The starting design was a 94-residue helical minibinder that had no confidently predicted position on its target, a GTP pyrophosphokinase from unclassified Bacillota (possibly just one domain of it). All structures and binding effects described here came from models, and experiments might disagree.

Target: MIELRFDLEDPWIKKAYELALNLHRGQVDKSGKPYIHHLIEVANQVEGRDAIMVALLHDAMEDQGVTTKFLQNQGFECNVIEAIVLLTKTGDDYISYIMKIKENPLARVVKIADMRHNSDLSRLKNISEKDIERKEKYTKSIQLLSD

Starting binder: SSEEVENLIADVDADLFQPGVNGEKAIAKLRKIIEKHPDADLEKIIEGYEKMVKKLEKIEKRNPEPNKEILRRRIKAAKELIKVLEEAKKKRNQ

Backbone model:
């Protein structure tokens, strides 16, 4: 059981959470756990309604093909959608991607939390060379995002 | 109106993004839109779904099972919507 540190009585947080559950149903992480657990952990590390919503939905476009039009019609505000778009990789070079995220306060705090969770080596049974390289890359990226 | 049709199409898309991917329900909604909005720009809607299919195909290639199967179902449903729109476009040109 994963603990929720955000308030489901807020109807917009509840809406984002339920949408994330539905979209990522059947998706698993590297260790075979439900992908929603990663989204909850990222959301637990950020504060504020909009940041929690962005955290819960930050992979919806990248992993499930959700569009900005769909998110708009669900009623999510432009600032939330913009942050999700920025967090979605487009094939641009990595530094350009990180610098665009840095300029958006919502995207920035969510990306930092995402990288911290994805690079936490203590969560892995077997630490590969690729895992260590990802940790080093993310440490540098977090420094760039943090000023 | 163009805005009204866009909102109705977004509702069709919601059935594609449900975990079960209800293509038959999506098709039924689309057929009602086509019937009730004879001035809808079917070519523009087709282009939108073609772009969606291309994007979903890229995502599907990099995703493992079981998410890959969900993405395949969305792609299939989107292609069926395109087929319905192409048939409707041909009928309007007769």
């Amino acid at each position: 059981m994963i603990e929720l540190r955000f308030d489901l009585e807020d109807p917009w947080i509840k809406k984002a959470y339920e949408l994330a559950l539905n979209l990522h149903r059947g998706q698993v992480d590297k260790s075979g756990k439900p992908y929603i657990h990663h989204l909850i952990e990222v959301a637990n590390q950020v504060e504020g309604r909009d940041a929690i919503m962005v955290a819960l939905l930050h992979d919806a476009m990248e992993d499930q093909g959700v569009t900005t039009k769909f998110l708009q019609n669900q009623g999510f505000e432009c600032n939330v959608i913009e942050a999700i778009v920025l967090l979605t990789k487009t094939g641009d070079d990595y530094i350009s991607y990180i610098m665009k995220i840095k300029e958006n306060p919502l995207a920035r705090v969510v990306k930092i939390a995402d990288m911290r969770h994805n690079s936490d080596l203590s969560r892995l049974k077997n630490i590969s060379e690729k895992d260590i390289e990802r940790k080093e890359k993310y440490t540098k990226s977090i420094q760039l995002l943090s000023d | 109106s163009s805005e009204e049709v866009e909102n109705l199409i977004a509702d069709v898309d919601a059935d594609l993004f449900q975990p079960g991917v209800n293509g038959e329900k999506a098709i039924a909604k689309l057929r009602k839109i086509i019937e009730k909005h004879p001035d809808a720009d079917l070519e523009k809607i087709i282009e939108g779904y073609e772009k969606m299919v291309k994007k979903l195909e890229k995502i599907e290639k990099r995703n493992p099972e079981p998410n890959k199967e969900i993405l395949r179902r969305r792609i299939k449903a989107a292609k069926e919507l395109i087929k319905v729109l192409e048939e409707a476009k041909k009928k309007r040109n007769q």

Each round mutated the best design so far, called the parent sequence.

## Round 1: position 56

Leu56→Lys put a charge into the binder's third helix, where the leucine had no contacts that could be assigned. The variant scored below the parent sequence. It also lacked a reliable pose, leaving no structural explanation.

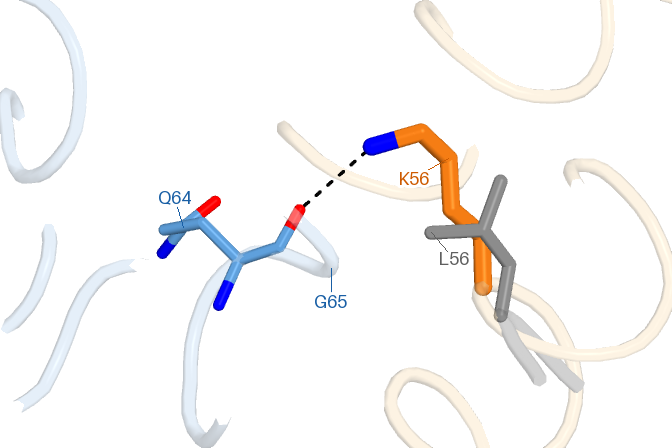
Leu56→Lys near target Gln64 and Gly65, with the old side chain in gray, the new one in orange and target residues in blue. These views use one predicted model apiece and draw its polar contacts as dashes; a bond that most other predictions lack is treated as absent in the text.

## Round 2: position 17

Phe17→His replaced a first-helix aromatic, also without known partners, with a smaller, more polar ring. This was predicted to be harmful. The placement remained uncertain, though a loss of hydrophobic surface may have mattered.

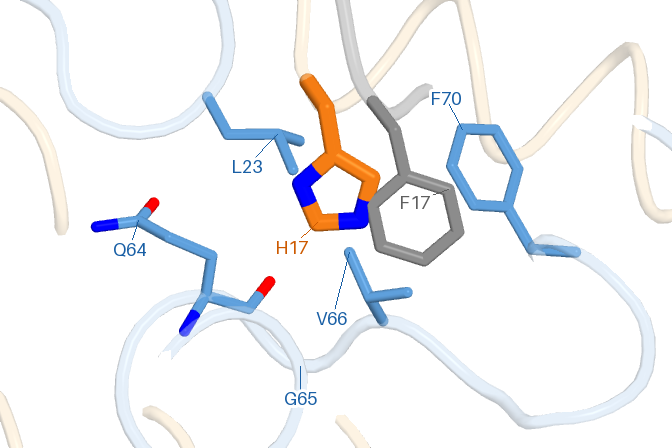
Phe17→His beside target Leu23, Gln64, Val66 and Phe70.

## Round 3: position 14

Ala14→Lys lengthened a first-helix side chain that had no established contacts. The result was a better predicted binder and became the parent sequence. A credible pose emerged, with Lys14 grazing target Phe70 and Gln74. The longer chain may have helped seat the helix, although such light contact explained little.

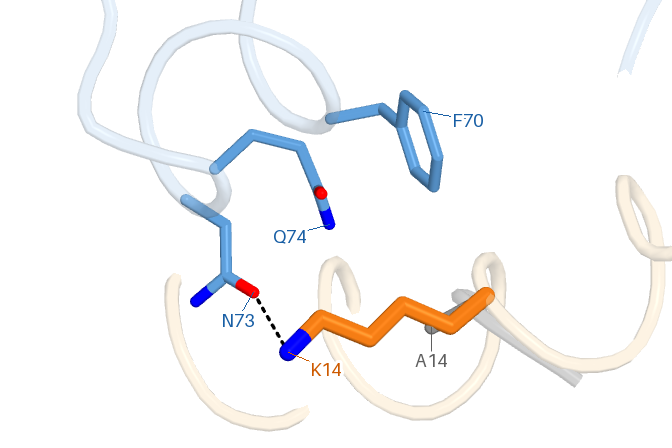
Ala14→Lys with target Phe70, Asn73 and Gln74.

## Round 4: positions 1 and 74

Ser1→Gln was paired with Arg74→Leu. The terminal serine had no lasting target contact, while Arg74, in the fourth helix, hydrogen-bonded to the side chain and backbone of target Gln64. The pair scored far below the parent sequence, and the pose became unreliable. Leucine's side chain cannot form those bonds, making it the likelier cause, but neither mutation was tested alone.

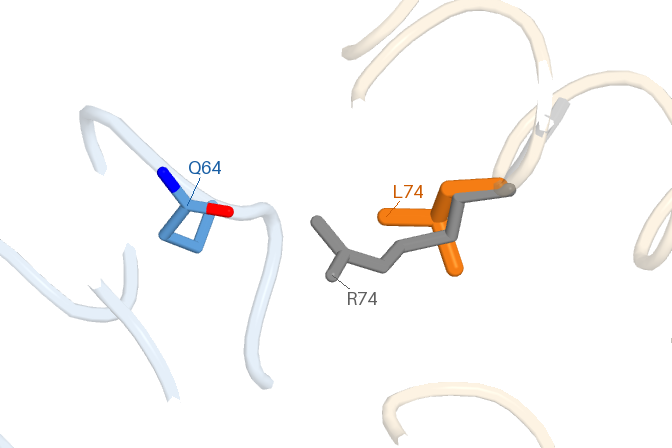
Arg74→Leu near target Gln64, with the variant laid onto the earlier pose.

## Round 5: position 17

Phe17→Trp enlarged a ring that now rested against target Leu23, Gly65, Val66 and Phe70. The variant was a much poorer predicted binder, with no dependable placement. Since histidine had also fared worse, this largely hydrophobic patch seemed to suit both the size and the nonpolar character of phenylalanine.

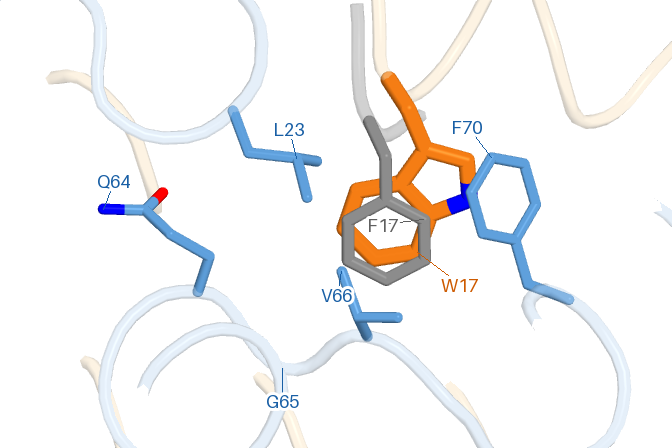
Phe17→Trp among target Leu23, Gln64, Gly65, Val66 and Phe70.

## Round 6: position 59

Ile59→Asn changed a third-helix residue that lay against target Asp63. It scored far above the parent sequence and was carried forward. Asn59 kept that packing and added hydrogen bonds to target Gln27 and the Asp63 backbone, so an amide probably suited this polar spot better than a hydrocarbon.

The pose also shifted. Binder Phe17 traded target Gly65 for Gln64, binder Met52 reached Gly65, and binder Lys55 met Glu62, while Arg74 lost its bond to the Gln64 backbone.

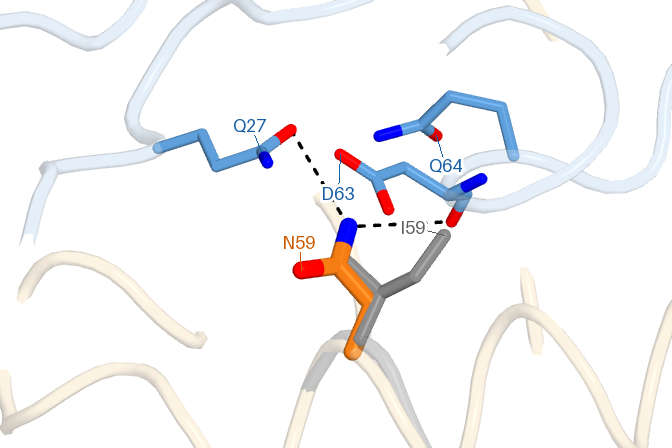
Ile59→Asn with target Gln27, Asp63 and Gln64, the old binder laid onto the new pose.

## Round 7: position 13

Asp13→Gly removed a first-helix side chain that leaned on target Phe70. The mutation was predicted to be very harmful, and no convincing pose remained. Lost packing could have been responsible, as could glycine's tendency to destabilize helices.

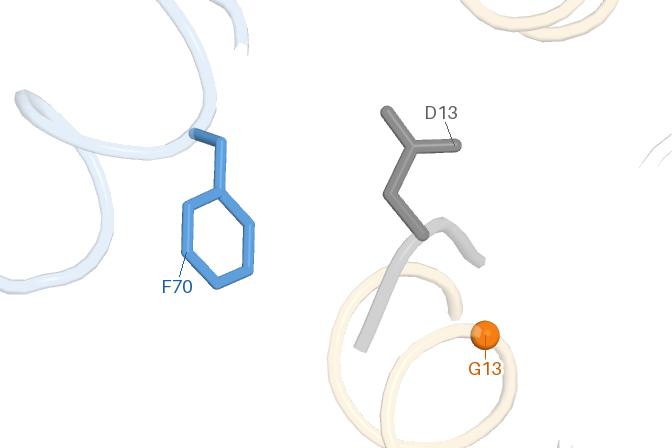
Asp13→Gly next to target Phe70.

## Round 8: position 14

Lys14→Val shortened a residue that by now hydrogen-bonded to target Asn73. It was predicted to be harmless but no improvement, so lysine stayed. Valine brushed target Phe70 and Gln74, and the backbone of binder Asn7 picked up a bond to Asn73. Lysine's charge was apparently dispensable, and its earlier benefit may have come from being bulkier than alanine.

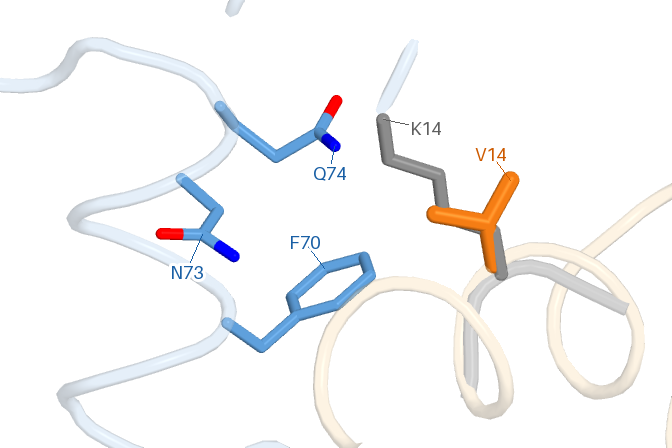
Lys14→Val with target Phe70, Asn73 and Gln74.

## Round 9: position 23

Gly23→Ala added a methyl group in the binder's second helix, at a site with no steady target contact. The variant scored about level with the parent sequence and was not kept. Alanine did not engage the target either, and any helix stabilization went unrewarded.

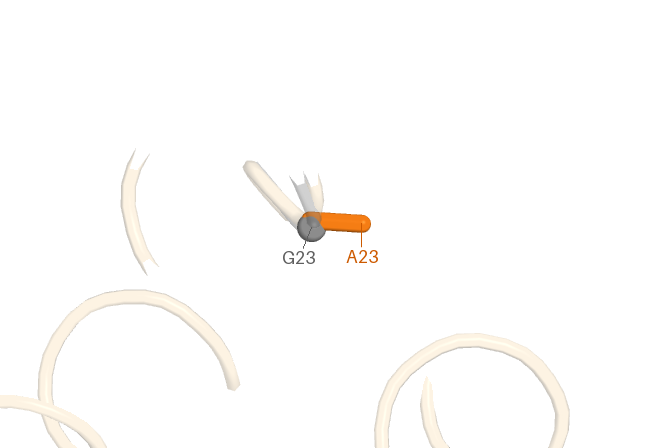
Gly23→Ala, with no target residue close enough to draw.

## Round 10: position 37

His37→Tyr altered a binder loop residue that lay clear of the target. Predicted binding was essentially unchanged, and the parent sequence stood. Tyrosine likewise found no partner, which probably explained the result, although binder Arg74 gained packing against target Leu23.

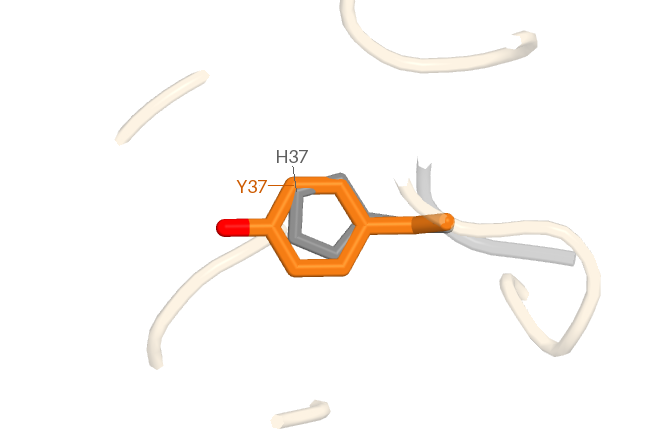
His37→Tyr, with no target residue in range.

## Round 11: positions 23 and 76

Gly23→Ala returned alongside Lys76→Glu, a charge reversal in the fourth helix. Neither original residue touched the target consistently. Together the mutations were predicted to be harmless, with no gain, and were left behind. Both new side chains stayed off the interface, presumably why even the opposite charge was tolerated.

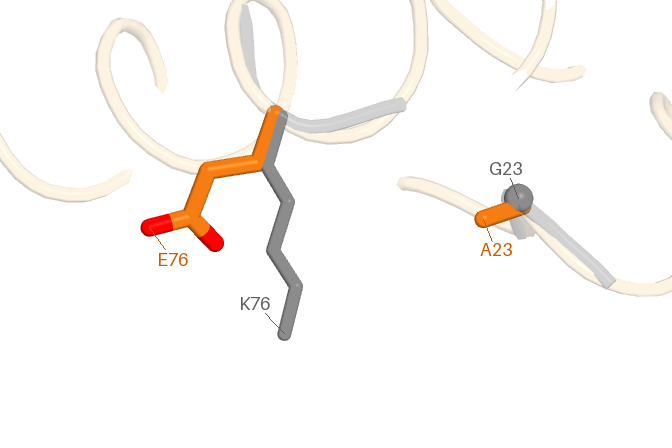
Gly23→Ala and Lys76→Glu, with no target residues nearby.

## Round 12: positions 59 and 63

Asn59→Ala came with Asn63→Lys. Binder Asn59 had bonded to target Gln27 and the Asp63 backbone, while binder Asn63, in the following loop, had packed against Gln27 and bonded to the Val28 backbone. The double mutant was a far poorer predicted binder.

Both new residues touched target Asp63, the lysine through a salt bridge, but the asparagines' hydrogen bonds were gone. The pose moved, separating binder Ala10, Phe17 and Met52 from target Lys69, Gln64 and Gly65, respectively. The salt bridge and new packing elsewhere seemingly could not compensate, though the blame could not be divided between the mutations.

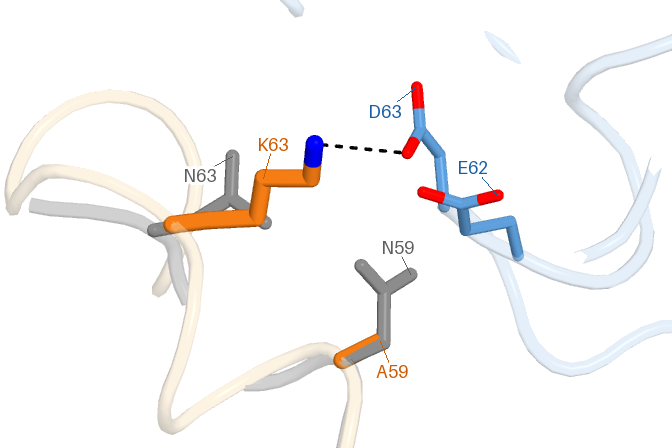
Asn59→Ala and Asn63→Lys near target Glu62 and Asp63, the old binder laid onto the new pose.

## Round 13: position 67

Asn67→Leu made a binder loop residue hydrophobic where it rested on target Gly26. It scored far below the parent sequence and could not be placed with confidence. Leucine may have been a poor match for the exposed backbone there, or may have disturbed the binder's own loop.

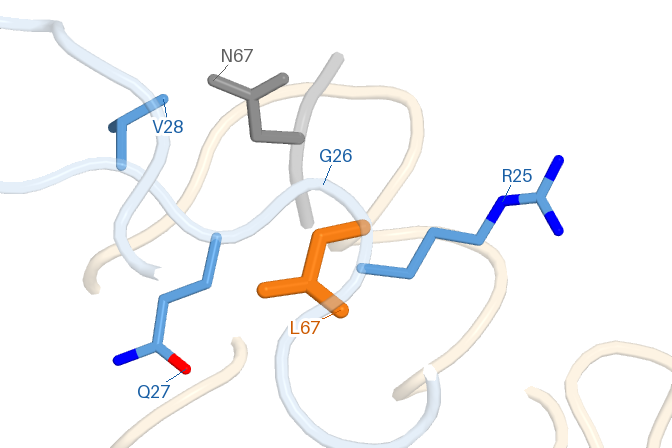
Asn67→Leu beside target Arg25, Gly26, Gln27 and Val28.

## Round 14: positions 7 and 74

Asn7→Ile was combined with Arg74→Ala. Asn7, in the first helix, only skimmed target Lys69 and Asn73, whereas Arg74 bonded to target Gln64 and the backbones of Asn22 and Leu23. The combination was predicted to be very harmful and left no trustworthy pose. As in round 4, losing arginine's hydrogen bonds was the likelier reason, but again a second mutation clouded the test.

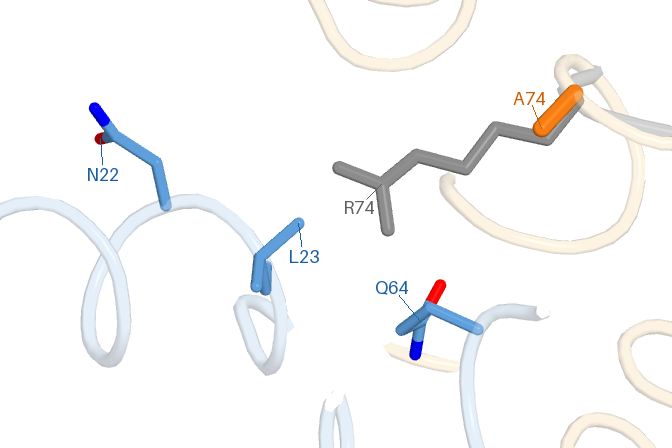
Arg74→Ala near target Asn22, Leu23 and Gln64, with the variant laid onto the earlier pose.

## Round 15: positions 37 and 71

His37→Tyr was tried with Leu71→Thr. His37 had no stable target contact, and Leu71, in the fourth helix, just reached target Gln64. This variant scored above the parent sequence and replaced it.

Neither new residue held a target contact. Binder Asn67 gained a hydrogen bond to the target Gly26 backbone, while Asn59 lost its bond to Gln27. Because Tyr37 alone had been neutral, the gain pointed to Thr71 or the combination, perhaps through letting the nearby loop settle.

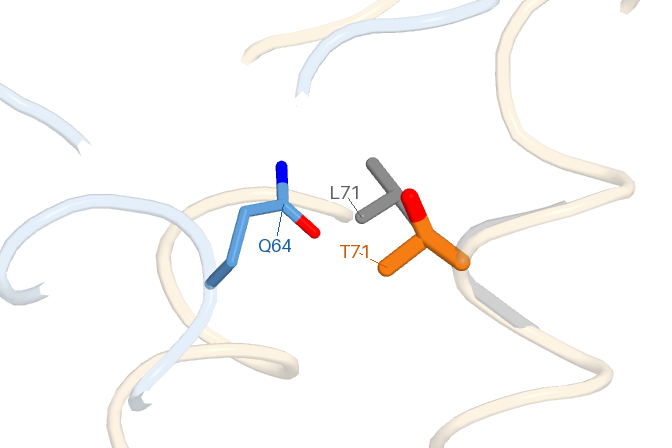
Leu71→Thr near target Gln64.

## The final design and what the target favors

The best design carried Ala14→Lys, His37→Tyr, Ile59→Asn and Leu71→Thr. It was a far better predicted binder than the start, with a confidently modelled interface.

Final binder: SSEEVENLIADVDKDLFQPGVNGEKAIAKLRKIIEKYPDADLEKIIEGYEKMVKKLEKNEKRNPEPNKEITRRRIKAAKELIKVLEEAKKKRNQ

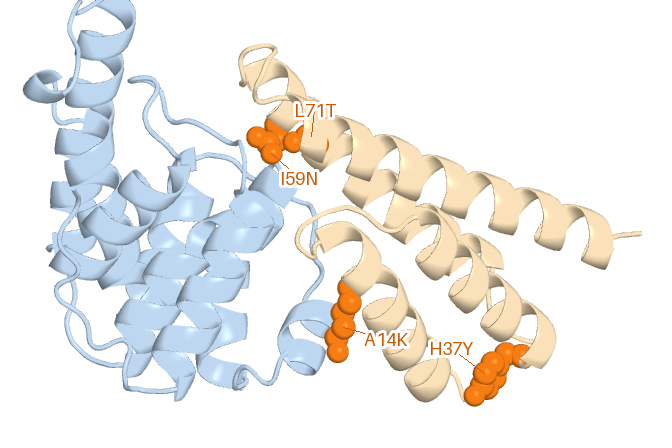
The final complex, with the target pale blue, the binder pale orange and side chains that differ from the start as orange spheres.

The predictions favor phenylalanine at binder position 17, against target Leu23, Gln64, Val66 and Phe70. Nearby, they favor more bulk than alanine at 14, and leucine over lysine at 56, which ended up against target Gln64.

Around that core, they favor side chains that can bond to the target's backbone: Asn59 to Asp63, Asn63 to Val28, Asn67 to Gly26, and Arg74 to Asn22 and Leu23. The evidence for binder Asn63 and Arg74 came only from double mutants. Binder Lys55 and Lys58 formed salt bridges with target Glu62, and Arg62 with Asp63, suggesting that positive charge suits this edge, although none was mutated.

The changes to avoid, on these predictions, are histidine or tryptophan at binder position 17, glycine at 13, and hydrophobic replacements for the polar residues that meet the target's backbone.